A glutamate at the center of a run of three, just past the end of a helix, marked the binding site on the target, an ankyrin protein from Exobasidiomycetes. The starting binder was a helical miniprotein of 78 residues. All structures and outcomes described here are model predictions, and none has been checked by experiment.

Target sequence: MSDNDGATPEEQLLFACRTDNLDLFQTLITSEENPQLNVNTTDRFGMTPLHICVLYQSTEVLPLLLEEEVDVDLREKGKGDTPLHVAMRIEDSDNEEMRNWLVEQLLSAGADPKVRNSANEKPEDLLLGSAKESEKGQEVRRMLRDAEAENTFASKGDVVDEDAEPSDDEPPSDED

Starting binder sequence: SRALALRELYRMVLRELKELDAGADEEEVKEELEEVYQIILEFAEELGITDEEEIDEIWDRLKERYYRMYRTRRARAR

This is the structural model for those sequences.
Amino acid sequence: MSDNDGATPEEQLLFACRTDNLDLFQTLITSEENPQLNVNTTDRFGMTPLHICVLYQSTEVLPLLLEEEVDVDLREKGKGDTPLHVAMRIEDSDNEEMRNWLVEQLLSAGADPKVRNSANEKPEDLLLGSAKESEKGQEVRRMLRDAEAENTFASKGDVVDEDAEPSDDEPPSDED
Amino acid sequence: SRALALRELYRMVLRELKELDAGADEEEVKEELEEVYQIILEFAEELGITDEEEIDEIWDRLKERYYRMYRTRRARAR
Repeated sequence: MSDNDGATPEEQLLFACRTDNLDLFQTLITSEENPQLNVNTTDRFGMTPLHICVLYQSTEVLPLLLEEEVDVDLREKGKGDTPLHVAMRIEDSDNEEMRNWLVEQLLSAGADPKVRNSANEKPEDLLLGSAKESEKGQEVRRMLRDAEAENTFASKGDVVDEDAEPSDDEPPSDED
Repeated sequence: SRALALRELYRMVLRELKELDAGADEEEVKEELEEVYQIILEFAEELGITDEEEIDEIWDRLKERYYRMYRTRRARAR
């Protein structure tokens, strides 16, 4: 294994995510030399380790990263994409199964399918017209729509248990 | 270190939360979460974490994350 000499632990984490290097990832996460490791660090493009895992399809590291205290809905600085948006940009027809697996991982970890990027797009909006009609396109749309329908469950669906009501699409000025 | 122990506590509790019944209704989920909180106190003791405020802060973040995860699990159970 080559050393990445001079790199910070956060730079090494981004590298492990980009290269799907499970051994390096586990070393970084458990090392007593990195007690303050920031798992929500960003590269120069505003991409977090989670964005990087999705972009590079790092199937070994991603499930373990999702067990860390990651902010699953952070938006990168360029397009304002969440990791779920990044997954939905996978256009290659040979990769529809991978896209759907990535989407399932993110949704199962609590990703919010209603977050809009800087172009005001939800993740589902990134699926091209003809891609919506394939079996895998219909599957991923169903996953996103099902998660979207349930997203309001804990916020305001049952009056007996909820005292406060935040706005669904924008934070109130009194800050929630 | 203390930071490593807090990260390990988070991982241990998140794994427990992932094992909860996906078909539970909202009342059952609340009861199950109270039981998980007692498990957190046991894990924290094992890891040497004694600051109740830190434990409660981690628990609050885990609960919010679990409710987001629960939405997806409930949609699948439909």

That central glutamate was target E68, flanked by E67 and E69. Binder helix 1 lay along this acidic stretch and the target loop around N34, while helix 3 reached from it to the region around target L107 and E150. Each step was compared with the working design, the best up to that point. Substitutions always refer to binder positions.

Step 1 changed L to E at position 4, R to Q at 61 and Y to W at 67, and predicted affinity decreased sharply. No reliable binding pose emerged. Binder L4 had rested against target E32, and R61 had formed a salt bridge with target E69. Adding acid and removing positive charge plausibly suited this acidic surface poorly. Position 67 had made no consistent contact.

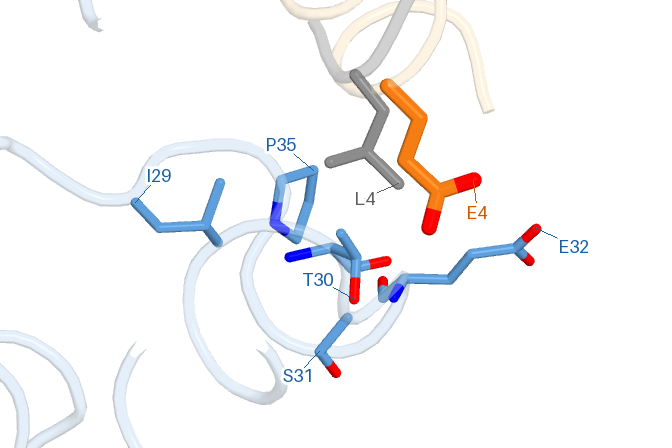
L to E at position 4, overlaid on the earlier pose near target T30, E32 and P35, with the old side chain gray, the new one orange and target residues blue. These views use one predicted model apiece and draw its polar contacts as dashes; the text follows the consensus of the predictions, so the two can differ.

Step 2, R to Q at position 11 and R to E at 71, underperformed badly in silico. Binder Q11 offered target E68 only a hydrogen bond in place of a salt bridge. Binder E71 lost the hydrogen bond to target N151 and sat against target E150, where like charges probably repelled.

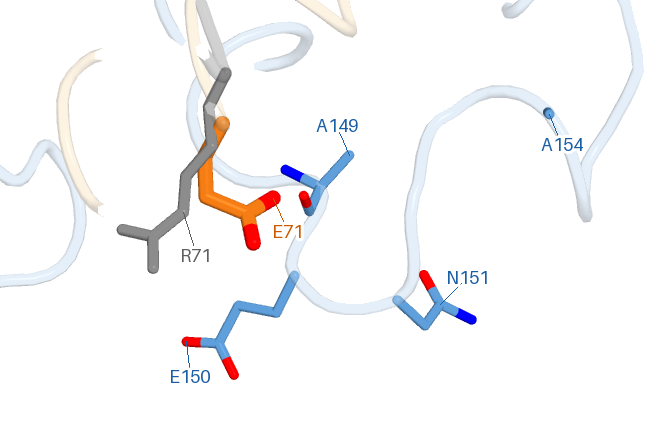
R to E at position 71, with target E150, N151 and A154.

Step 3 combined R to K at position 65 with T to N at 72. Predicted affinity increased, and the variant became the working design. Binder N72 kept the threonine's hydrogen bond to the backbone of target L107 and added one to that of A111, consistent with the longer reach of an amide. Binder K65 still bonded to the backbone of target A109 but released L66 and E68. Asparagine was the likelier source of the gain, although it was not tested alone.

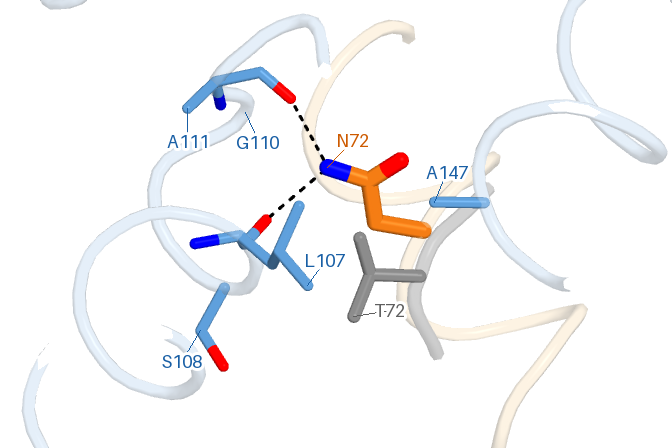
T to N at position 72, with target L107, G110 and A111.

In step 4, R to L at position 7, R to S at 68 and A to N at 75 were computed to be strongly unfavorable. The binder could no longer be placed with confidence. Its R7 had hydrogen-bonded to the backbone of target I29, N34 and P35, which a leucine side chain cannot do. Binder R68 had engaged target D73 and the G110 backbone, probably beyond serine's reach, and A75 had fitted against target D146 and E150.

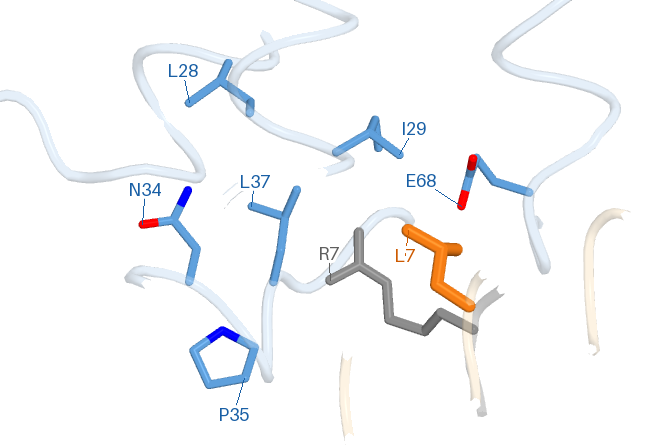
R to L at position 7, overlaid on the earlier pose near target I29, N34 and P35.

Step 5 introduced L to K at position 4 and R to F at 78, and predicted affinity decreased. Binder K4 gained a salt bridge with target E32, but F78 gave up the one to target E150 and found no lasting partner. Binder R7 also lost its bond to the target I29 backbone. The new ion pair apparently did not cover these losses.

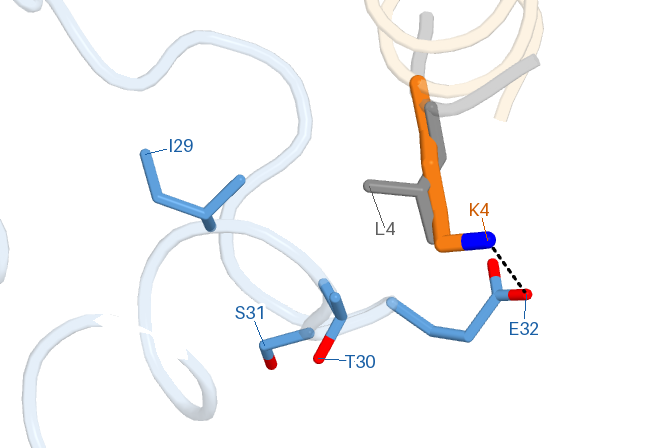
L to K at position 4, with target T30, S31 and E32.

Step 6 changed L to F at position 14, K back to R at 65 and R to M at 76. This variant outperformed the working design in silico and replaced it. In a shifted pose, the larger ring of binder F14 touched target L66 as well as E67, and R65 regained the backbone of target L66 and E68. Binder M76 settled against target E104, L107, S108 and M143, a partly nonpolar patch where arginine had held no stable contact in the preceding design. Any of these changes could have contributed.

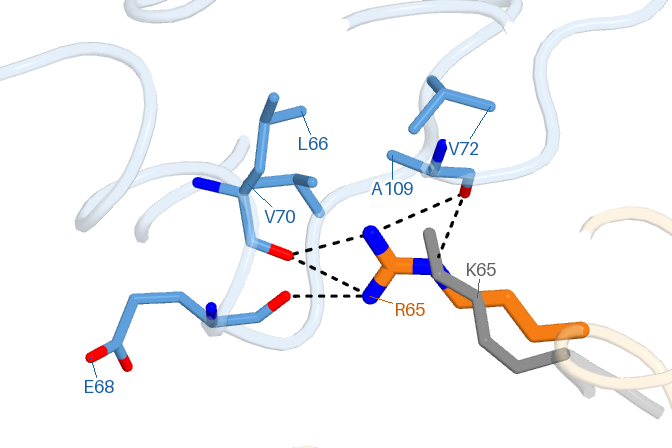
K to R at position 65, with target L66, E68 and A109.

Step 7, F to N at position 14, R to W at 61 and R to F at 73, brought a large decrease in predicted affinity. The pose moved, and binder N14 bonded to the backbone of target E67 but left L66. Binder W61 touched target E69 without a salt bridge, and F73 lost contact with target S108. Aromatic rings seemed poor replacements for arginine at these polar sites.

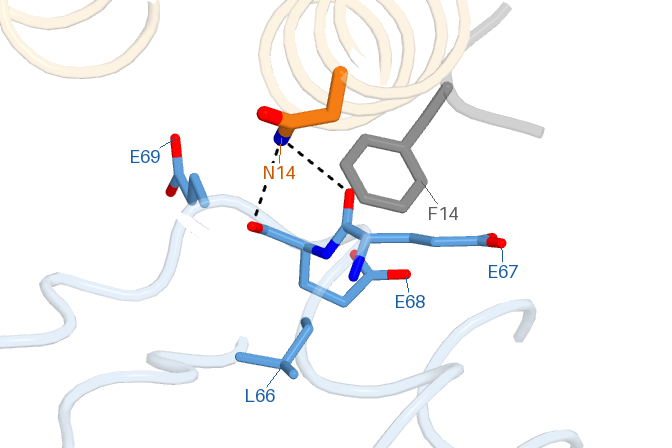
F to N at position 14, with target L66 and E67.

Step 8 paired M to T at position 69 with A to D at 75 and was computed to be highly unfavorable. The shorter binder T69 retained target S108 but not A109. Binder D75 placed a carboxylate against target D146 and E150, making repulsion a likely cause.

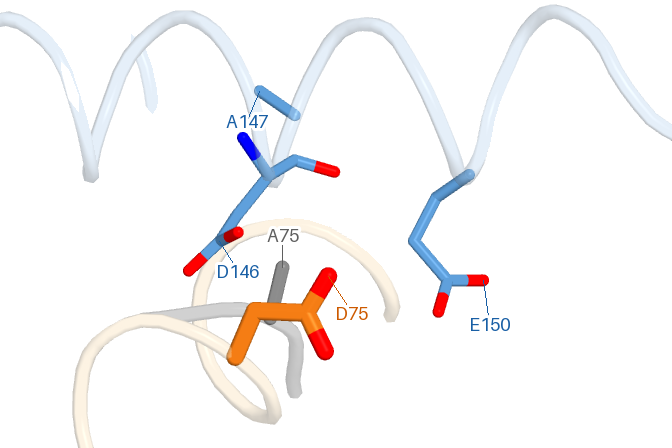
A to D at position 75, with target D146 and E150.

In step 9, F to L at position 14, E to R at 32 and M to R at 76 underperformed by a wide margin in silico. Binder L14 no longer reached target L66, and R76 formed a salt bridge with target E104 but left L107 and S108. Binder position 32 had no persistent target contact in either form. The result suggested that nonpolar packing was worth more here than another ion pair.

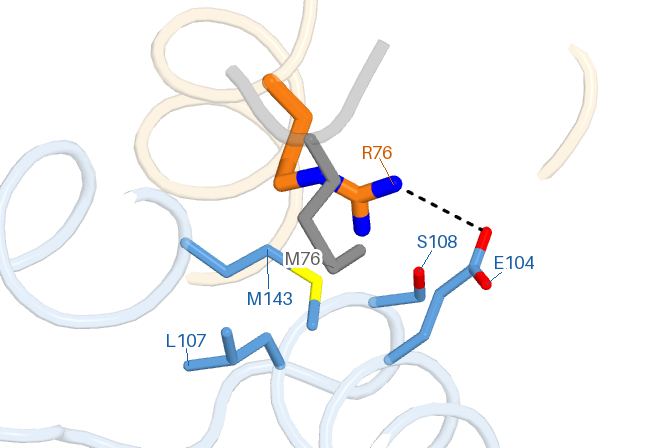
M to R at position 76, with target E104, L107, S108 and M143.

Step 10 changed L to E at position 4 and Y to D at 10, and predicted affinity fell steeply. The binder shifted, with its E4 moving from target T30 and E32 to Q36. Its Y10 had lain across target E68 and E69, whereas D10 only grazed E69. Both new carboxylates may have been repelled by nearby glutamates.

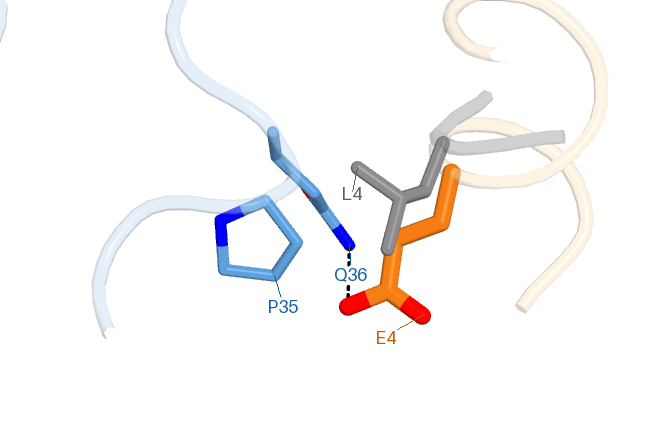
L to E at position 4, with the old binder overlaid on the new pose near target P35 and Q36.

For step 11, R to L at position 7, R to F at 15 and R to N at 61, the computed effect was strongly unfavorable. No dependable pose was found. The substitutions removed the side chains that had bonded to the backbone of target I29 and N34 and paired with target E67 and E69, probably leaving too little polar anchoring.

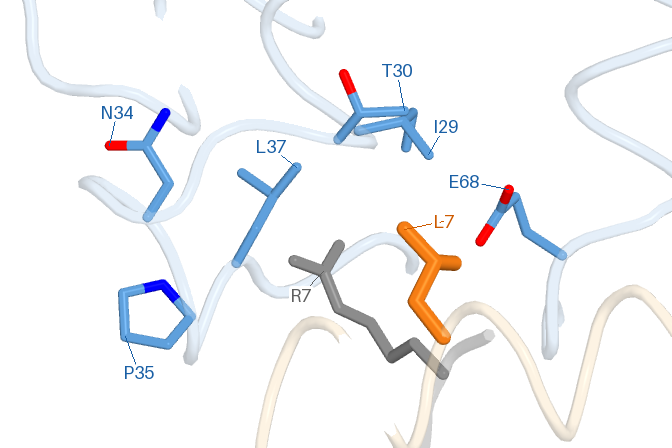
R to L at position 7, overlaid on the earlier pose near target I29, N34 and E68.

Step 12 made R to Y at position 7, R to K at 15 and N to A at 72, and it markedly underperformed in silico. The pose was again uncertain. Lysine preserved the charge at position 15, but tyrosine was unlikely to reproduce arginine's bonds to the target loop. Alanine could not replace the hydrogen bonds from binder N72 to target L107, A111 and N151.

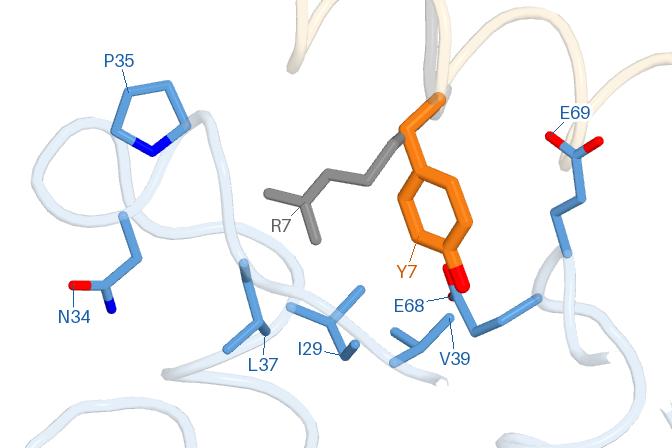
R to Y at position 7, overlaid on the earlier pose near target I29, N34 and P35.

Step 13 changed A to L at position 24, E to P at 26 and I to M at 40. Predicted affinity increased, and these substitutions were carried forward. None of these residues, in a binder loop and helix 2, touched the target consistently before or after, so the contacts did not explain the gain. An effect on the binder's own fold was possible.

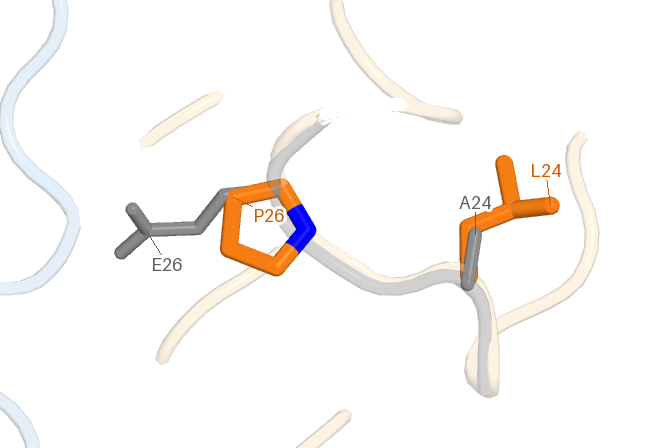
E to P at position 26 and A to L at 24, with no target residue close enough to be drawn.

Step 14, S to N at position 1 and R to H at 11, was computed to be very unfavorable. Position 1 lost its backbone hydrogen bond to target E32. Binder H11, shorter than arginine and mostly neutral, merely brushed target E67 and E68, and the salt bridge was gone. Packing by binder A3, L4 and Y10 also diminished, suggesting that helix 1 had loosened.

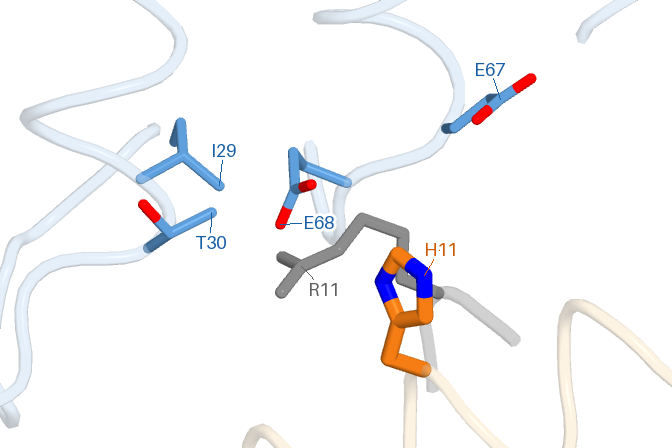
R to H at position 11, with target E67 and E68.

With step 15, K to I at position 18, R to V at 65 and R to G at 74, predicted affinity decreased greatly. The complex could not be modelled reliably. Binder K18 and R74 had formed salt bridges with target E67 and E150, respectively, while R65 had linked the backbone of target L66, E68 and A109. None of the new side chains could supply a charge or a hydrogen bond.

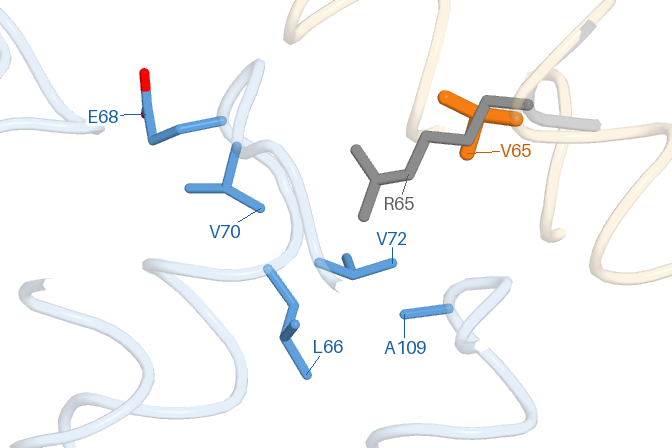
R to V at position 65, overlaid on the earlier pose near target L66, E68 and A109.

Step 16 changed R to Q at position 68, R to A at 71 and N to R at 72, and it underperformed substantially in silico. In a displaced pose, binder Q68 and A71 made only glancing contact, losing hydrogen bonds to target G110 and N151, respectively. Binder R72 lay against target L107, G110 and A147 without the asparagine's hydrogen bonds, perhaps because it was too long for that space.

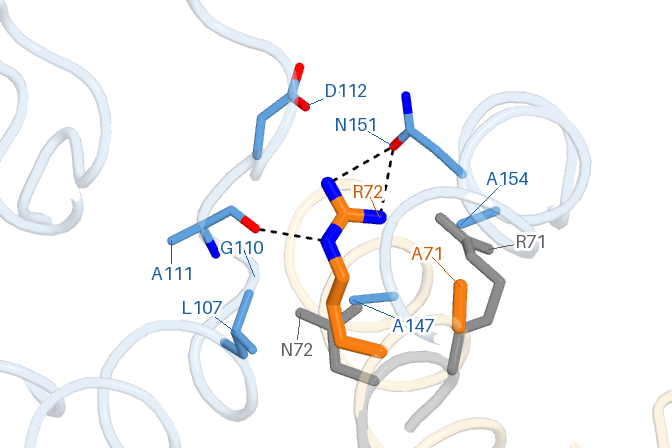
N to R at position 72 and R to A at 71, with target L107, G110, A111 and N151.

The best design overall came from step 13, with a confidently modelled interface and a predicted affinity far above that of the start. It carried L to F at position 14, A to L at 24, E to P at 26, I to M at 40, T to N at 72 and R to M at 76.

Final binder sequence: SRALALRELYRMVFRELKELDAGLDPEEVKEELEEVYQIMLEFAEELGITDEEEIDEIWDRLKERYYRMYRNRRAMAR

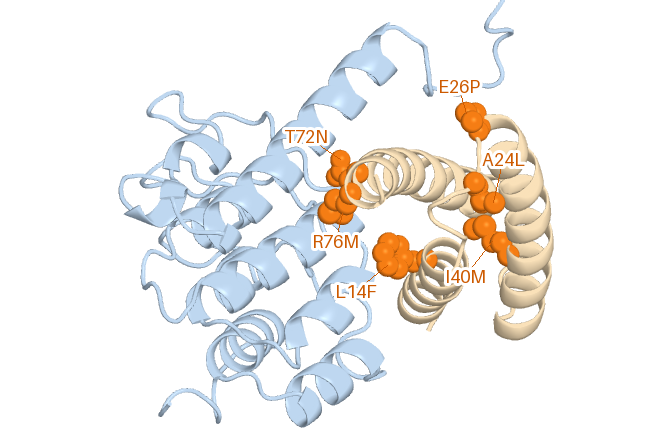
The final complex, with the target pale blue, the binder pale orange and side chains that differ from the start as orange spheres.

Because substitutions were always made in groups, preferences at individual positions remained inferences. The predictions favored long, positively charged side chains facing the target's glutamates: binder R11 at E68, R15 and K18 at E67, R61 at E69, and R74 and R78 at E150. They also favored hydrogen bonds to exposed target backbone, supplied by arginine at binder positions 7, 65 and 68 and asparagine at 72, with binder R71 engaging target N151.

The preferred packing residues were leucine at position 4, aromatics at 10 and 14, a small alanine at 75, and methionines at 69 and 76, the latter against target L107 and M143. The predictions argued against placing acids at binder positions 4, 10, 71 or 75, and against trading the anchoring arginines for short or nonpolar side chains.